The binder covers a mostly helical face of NrdR, a transcriptional repressor from Moraxellaceae, where aromatic and aliphatic patches lie among many lysines and arginines. Each effect described here is a judgment of a predicted interface, so structures and outcomes alike are computed, not measured.

Target sequence: MHCPFCNAPDSKVIDSRLAAEGRQIRRRRECTTCSERFTTFETYDVVMPRVIKSNGRYEPFDEAKLKRSLQHALQKRPVGLDQIDTTLSEISQKLRSLGEREVPSRLIGEAVMEALYDLDHVAYVRFASVYRDFQDVDAFRQAIDQMRSSQ

Starting minibinder, 68 residues: GEEELEEEVAKVDKMDEKSILKLMEKIEDVIAEVDPSDKKKLKKLFKMYKKANKIYMERNGIDFTIFR

Here is the predicted structure of the unmutated complex.
Amino acid sequence: MHCPFCNAPDSKVIDSRLAAEGRQIRRRRECTTCSERFTTFETYDVVMPRVIKSNGRYEPFDEAKLKRSLQHALQKRPVGLDQIDTTLSEISQKLRSLGEREVPSRLIGEAVMEALYDLDHVAYVRFASVYRDFQDVDAFRQAIDQMRSSQ
Amino acid sequence: GEEELEEEVAKVDKMDEKSILKLMEKIEDVIAEVDPSDKKKLKKLFKMYKKANKIYMERNGIDFTIFR
Repeated sequence: MHCPFCNAPDSKVIDSRLAAEGRQIRRRRECTTCSERFTTFETYDVVMPRVIKSNGRYEPFDEAKLKRSLQHALQKRPVGLDQIDTTLSEISQKLRSLGEREVPSRLIGEAVMEALYDLDHVAYVRFASVYRDFQDVDAFRQAIDQMRSSQ
Repeated sequence: GEEELEEEVAKVDKMDEKSILKLMEKIEDVIAEVDPSDKKKLKKLFKMYKKANKIYMERNGIDFTIFR
């Protein structure tokens, strides 16, 4: 970290504290050259891939929009907010782990389908019935049967 | 039955969210009673369900454009 006063390349950390509800580390630094003191803040940088739409357009990954979609698909279902938050983190981590700059929107839809199947079969059937362009009618019927037996 | 459901689905864009959900539940119940080997009837019922459910989800703020 270059000193903001003399541009020397080195400083030492003399104090560190957690700040902003754990999202930042606030550090006091002292320049090893001019002895001036200054404060720095460290935070994480989580980079999500951009989304390639079916029409070829690119959009930023919108985690809040994904969360709202999960909440609405699970509306009036016995799935808690903590389960939804965990699922959202798992989907986000799966997409990041691909290591690509861009992901097709289809992969996000498939990840949501897998998550809903594990969380709540009713939400899965309702989401799948709209999301999939063609359905295996046997798989759809089996999903309905499972949904009714679990109620 | 099925004929009545088709008439309701044709009007689904004018229904409120509670009514659409009840219609979806009715279609789910009918699907569960159909013989699994009757693929033609199941396909028809699935089309009706998909139509109703798409409008239900769009009105509830679910944005499928994220996934397409």

The binder meets this face with its second and third helices and its C-terminal tail. Mutations are always in the binder, and each variant is compared with the reference, meaning the best design so far.

Lys39Asn with Phe46Gln, both in helix 3, is predicted to be harmless. Position 39 trades a salt bridge to target Asp138 for contact with target Val137. Gln46 still rests against target Phe140 and adds a hydrogen bond to the backbone of target Phe134. Gains and losses may cancel, and the starting design remains the reference.

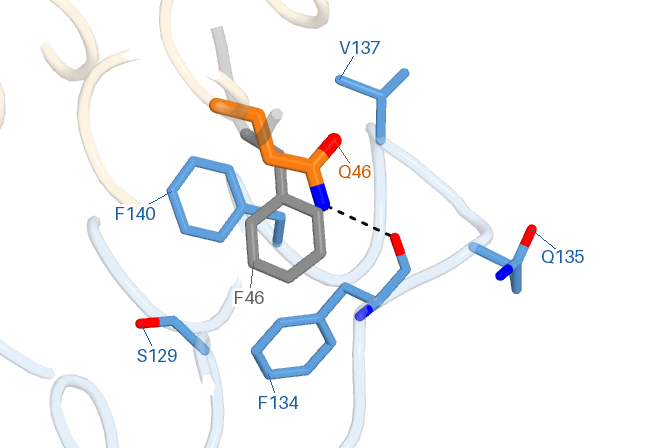
Phe46Gln, with the old side chain in gray, the new one in orange and target residues, including Phe134, Val137 and Phe140, in blue. The close-ups each come from a single predicted structure, whose polar contacts are dashed; only those that persist from model to model count as bonds in the text.

Lys50Met with Asp63Ser ranks worse. Lys50 in helix 3 only grazes the target, while Asp63 in the tail forms a salt bridge with target Lys65. Losing that charge pair is a plausible cause, but the variant cannot be placed reliably enough to tell.

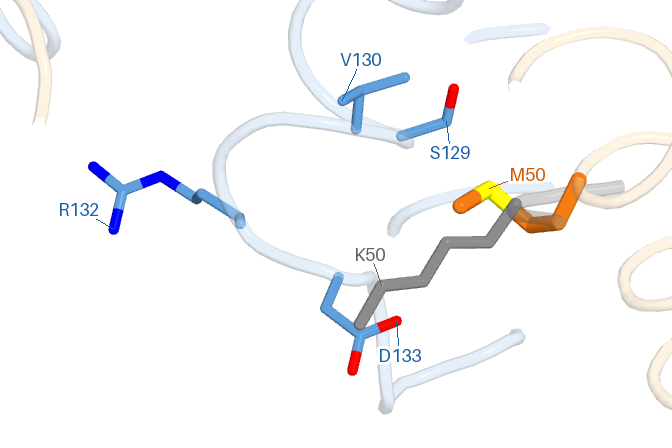
Lys50Met beside target Ser129, Val130, Arg132 and Asp133.

Val34Asp leaves predicted binding unchanged and is not kept. This residue, in the loop after helix 2, hydrogen-bonds to target Arg141 through its backbone in both designs, which probably explains why the side chain matters little.

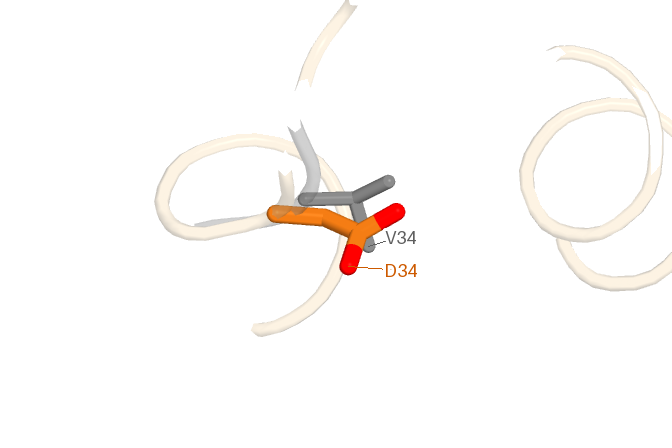
Val34Asp, with the old binder overlaid on the new pose and no target residue near enough to draw.

Glu28Tyr with Ile62Val also ranks level, so the reference stands. In helix 2, Tyr28 gives up a salt bridge to target Arg126 but adds target Val125 to its contacts with Ile144 and Met147. In the tail, the smaller Val62 keeps target His72 and loses target Ser69.

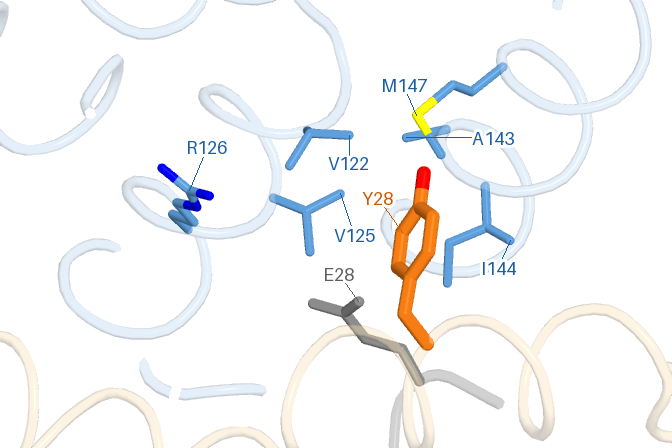
Glu28Tyr among target Val125, Arg126, Ile144 and Met147.

Ile66Asp is predicted to be helpful and becomes the reference. The isoleucine lies against target Lys65 and Leu66. The aspartate instead forms salt bridges with target Lys53 and Lys65, plus backbone hydrogen bonds to target Lys53 and Ser105. An acid between two lysines appears to anchor the tail well enough to outweigh a lost bridge between binder Asp29 and target Arg148.

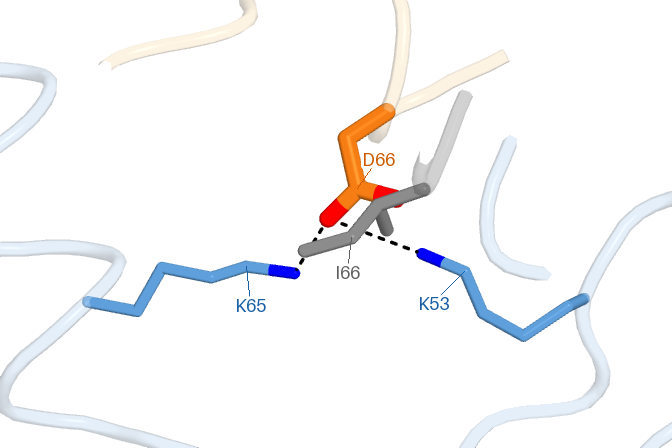
Ile66Asp with target Lys53 and Lys65, the old binder overlaid on the new pose.

Combining Leu21Ile, Asn53Lys and Arg68Met sharply reduces predicted binding. In the reference, Leu21 touches target Gln75 and Lys76, Asn53 hydrogen-bonds to target Ser129 and the Arg126 backbone, and the terminal Arg68 hydrogen-bonds to the backbone of target Val130 and Tyr131. The variant's placement is uncertain, and with three sites changed, no single mutation can be blamed.

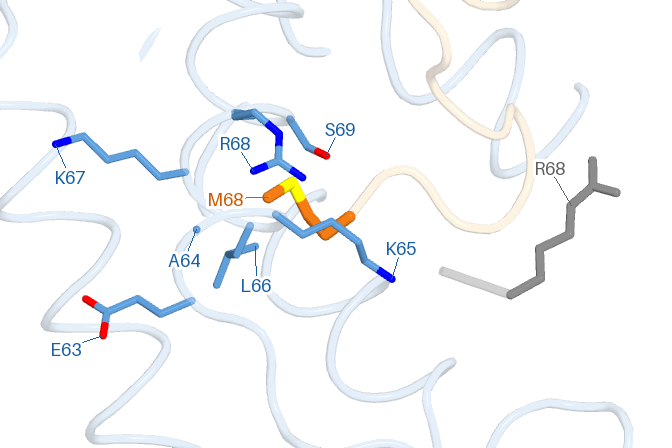
Arg68Met, with the variant overlaid on the earlier pose, near target Lys65, Leu66 and Ser69.

Lys18Asp with Glu28Leu ranks far better, and both are carried forward. Lys18 in helix 2 has no stable partner, whereas Asp18 pairs with target Lys76. Leu28 settles against target Val125 and Ile144. The bridge from position 28 to target Arg126 goes, but binder Glu25 now pairs with both that arginine and target Arg77. The helix seems to match nonpolar and charged patches more closely, though the two mutations' shares cannot be separated.

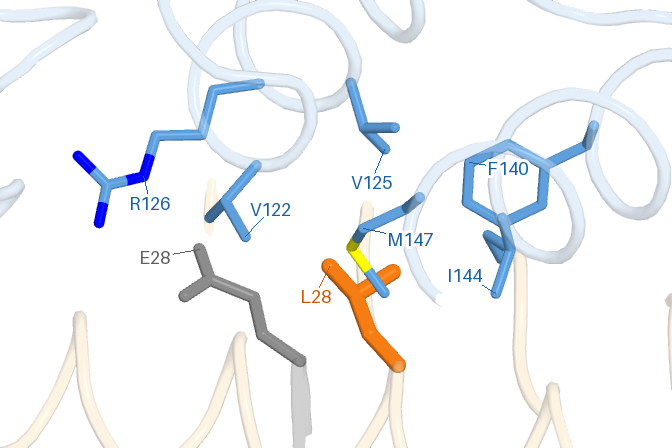
Glu28Leu among target Val125, Arg126, Phe140 and Ile144.

Asp18Thr with Asp66Gln is predicted to be harmful. Thr18 hardly reaches target Lys76. Gln66 hydrogen-bonds to target Lys65 and Ser69 but cannot form the aspartate's salt bridges. Neutral polar groups thus look like poor substitutes for charge at one or both sites.

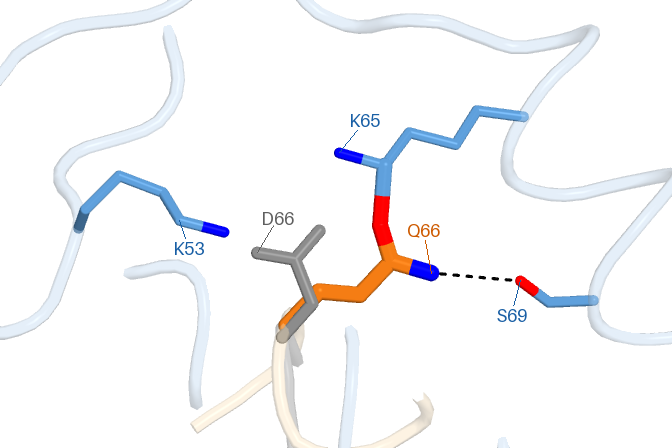
Asp66Gln beside target Lys53, Lys65 and Ser69.

With Lys50Val and Phe64Ile, predicted binding is about the same, and neither is kept. Position 50 exchanges a salt bridge with target Asp133 for packing against target Ser129 and Phe134. In the tail, Ile64 holds on to target Phe127 and Val130 and gains Tyr131, while losing target Ser69, Ala73 and Arg126.

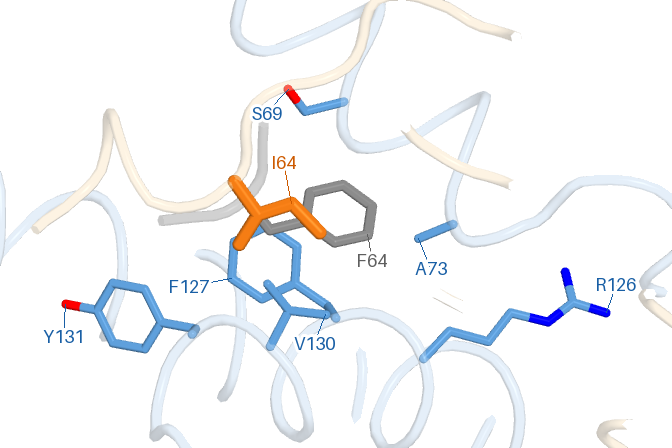
Phe64Ile among target Ser69, Ala73, Phe127, Val130 and Tyr131.

Phe46Met, Asn53Ile and Phe67Trp together improve predicted binding, giving a new reference. Met46 lies against target Val137 and Phe140, where the phenylalanine meets Phe134 and Phe140. Ile53 replaces the asparagine's hydrogen bonds with packing against target Arg126 and Val130, so those bonds appear dispensable. Trp67 stays in the pocket lined by target Leu66, Ile108, Phe127 and Tyr131, adding a hydrogen bond to target Ser69 and a backbone one to target Arg106. Any of the three could supply the gain.

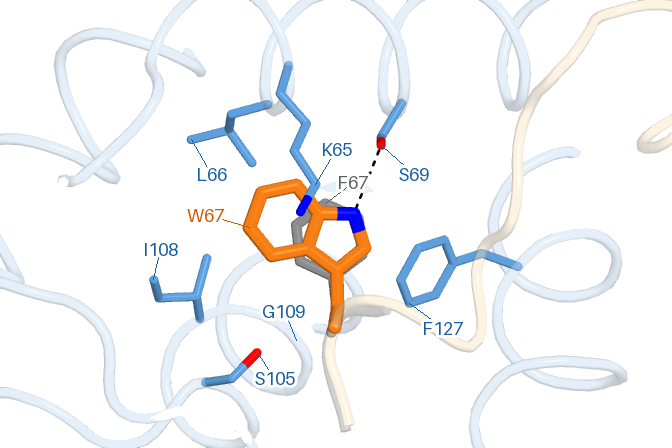
Phe67Trp among target Leu66, Ser69, Ile108 and Phe127.

Arg68Phe alone ranks far worse. The arginine's hydrogen bonds to the backbone of target Val130 and Tyr131 vanish, and the new ring moves over to target Val51, Phe61, Leu66 and Ile108. Binder Trp67 also loses its hold on target Tyr131 and its hydrogen bonds to target Ser69 and Ser105. A likely reading is that the added hydrophobic residue competes with its neighbor for the pocket and rearranges the tail.

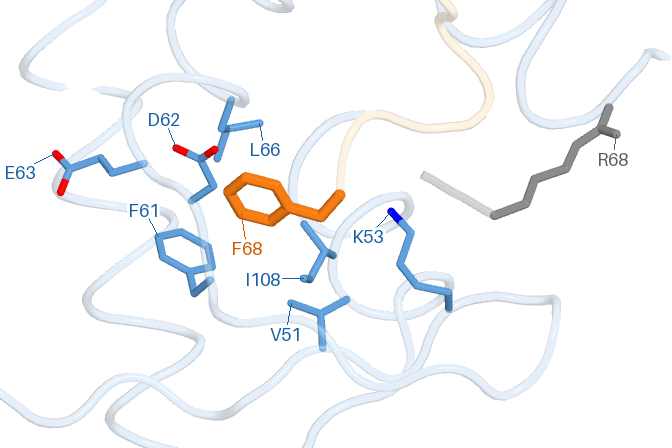
Arg68Phe near target Val51, Phe61, Leu66 and Ile108, with the old binder overlaid on the new pose.

Ile31Phe with the reversion Trp67Phe ranks better, and both enter the reference. Phe31 in helix 2 retains contact with target Phe140 and Ile144 and now also lies along target Arg141. Phe67 gives up the tryptophan's extra hydrogen bonds and regains target Gly109. The pocket seems to accept either ring, and the improvement may come from either position.

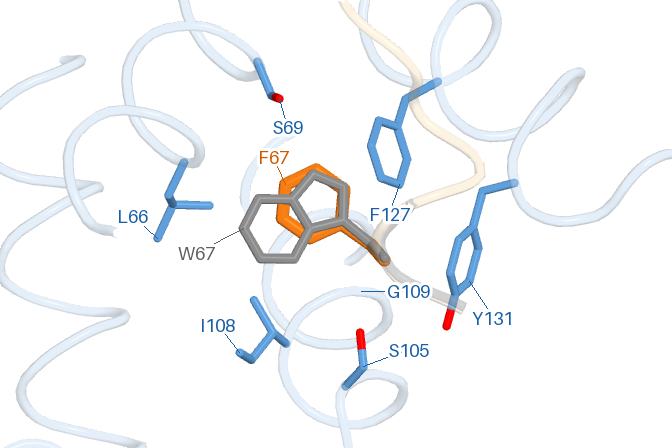
Trp67Phe among target Leu66, Ile108, Gly109, Phe127 and Tyr131.

Met57Phe with Asp66Lys is predicted to be very harmful. Phe57 in helix 3 touches more than the methionine does, reaching beyond target Val130 to His72, Ala73, Arg126 and Phe127. Lys66 finds target Glu59, but loses the bridges to both target lysines and puts a positive charge beside target Lys65. The charge reversal is the likelier culprit given the other results at this position, although the bulkier ring may contribute.

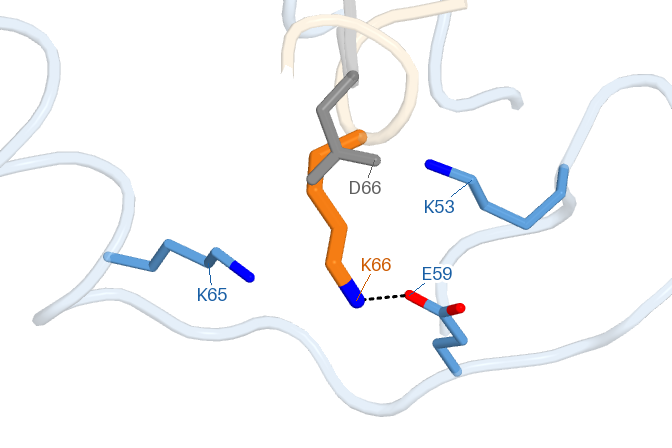
Asp66Lys beside target Lys53, Glu59 and Lys65.

Phe67Gln with Arg68Met greatly reduces predicted binding. Gln67 leaves the hydrophobic pocket for contacts with target Lys65 and Ser69. Met68 takes its place against target Leu66, Ile108 and Phe127, and the arginine's hydrogen bonds are gone. Filling the pocket from the adjacent position apparently does not make up for these losses.

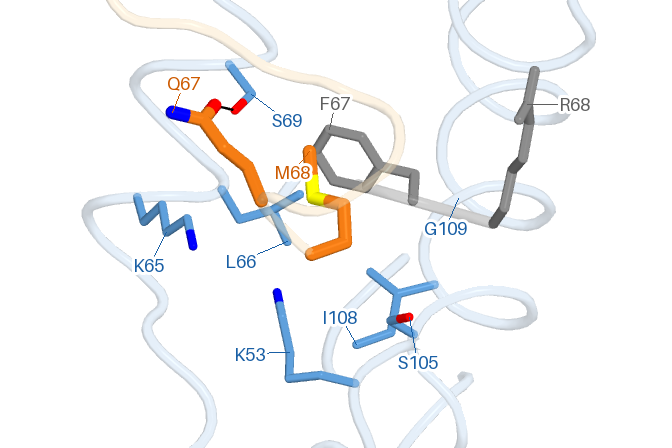
Phe67Gln and Arg68Met near target Lys65, Leu66, Ser69 and Ile108, with the old binder overlaid on the new pose.

Tyr56Arg with Arg68Ala ranks worse. Arg56 in helix 3 keeps contact with target His72 and hydrogen-bonds to target Gln75, but sits near the like charge of target Arg126. Ala68 shifts from target Val130 and Tyr131 to Phe61 and Ile108, and binder Asp66 loses its backbone hydrogen bonds. This again suggests that the tail slips without its arginine, though position 56 may share the cost.

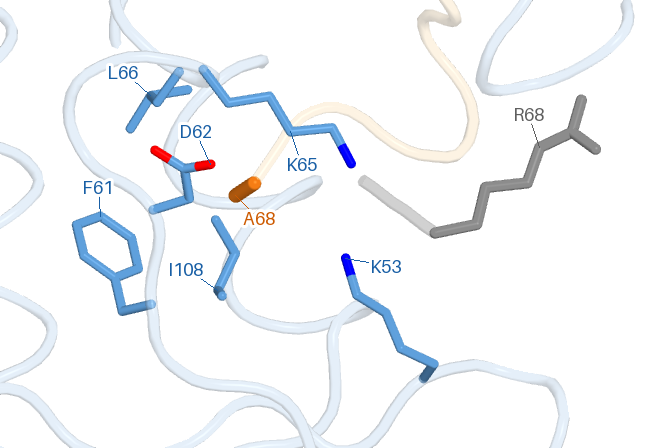
Arg68Ala near target Phe61, Asp62 and Ile108, with the old binder overlaid on the new pose.

The combination of Pro36Ser, Leu42Met and Tyr49Arg is predicted to be harmful. In the loop, Ser36 largely loses the proline's contact with target Arg141, while Met42 in helix 3 reaches that arginine and keeps target Val137. Tyr49 covers target Val125, Arg126, Ser129 and Phe140, all of which Arg49 only skims. The lost aromatic packing is a reasonable suspect, but it is not tested alone.

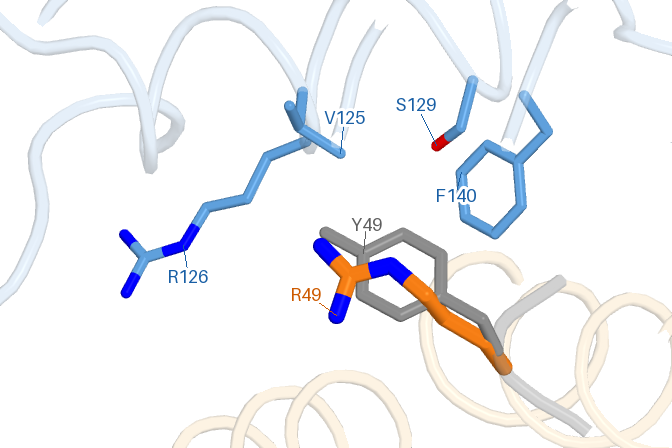
Tyr49Arg beside target Val125, Arg126, Ser129 and Phe140.

The best design overall carries Lys18Asp, Glu28Leu, Ile31Phe, Phe46Met, Asn53Ile and Ile66Asp. It ranks far better than the start, and its interface is predicted with confidence.

Final sequence: GEEELEEEVAKVDKMDEDSILKLMEKILDVFAEVDPSDKKKLKKLMKMYKKAIKIYMERNGIDFTDFR

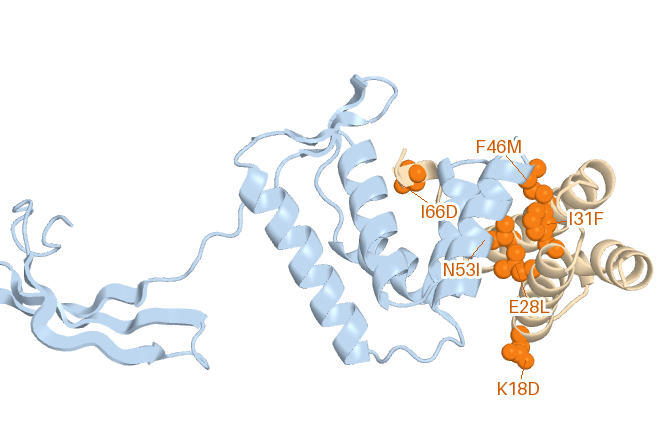
The final complex, with the target in pale blue, the binder in pale orange and side chains that differ from the start as orange spheres.

Against this target, the predictions most clearly favor a tail with an acid at 66 between target Lys53 and Lys65, an aromatic ring at 67 in the pocket around target Leu66, Ile108 and Phe127, and an arginine at 68 reaching the backbone of target Val130 and Tyr131. Single mutations support the choices at 66 and 68.

Along the helices, where the evidence comes from combined mutations, they favor nonpolar or aromatic side chains at binder positions 28, 31, 46, 49 and 53, covering target Val125, Val130, Val137, Phe140 and Ile144. Acids at 18 and 25 appear to suit the basic rim of target Lys76, Arg77 and Arg126, although only Glu25 retains its bridges in the final model. The changes to avoid are a neutral or positive residue at 66, a polar one at 67, a nonpolar replacement for binder Arg68 and, more tentatively, arginine at 49 or 56 near target Arg126.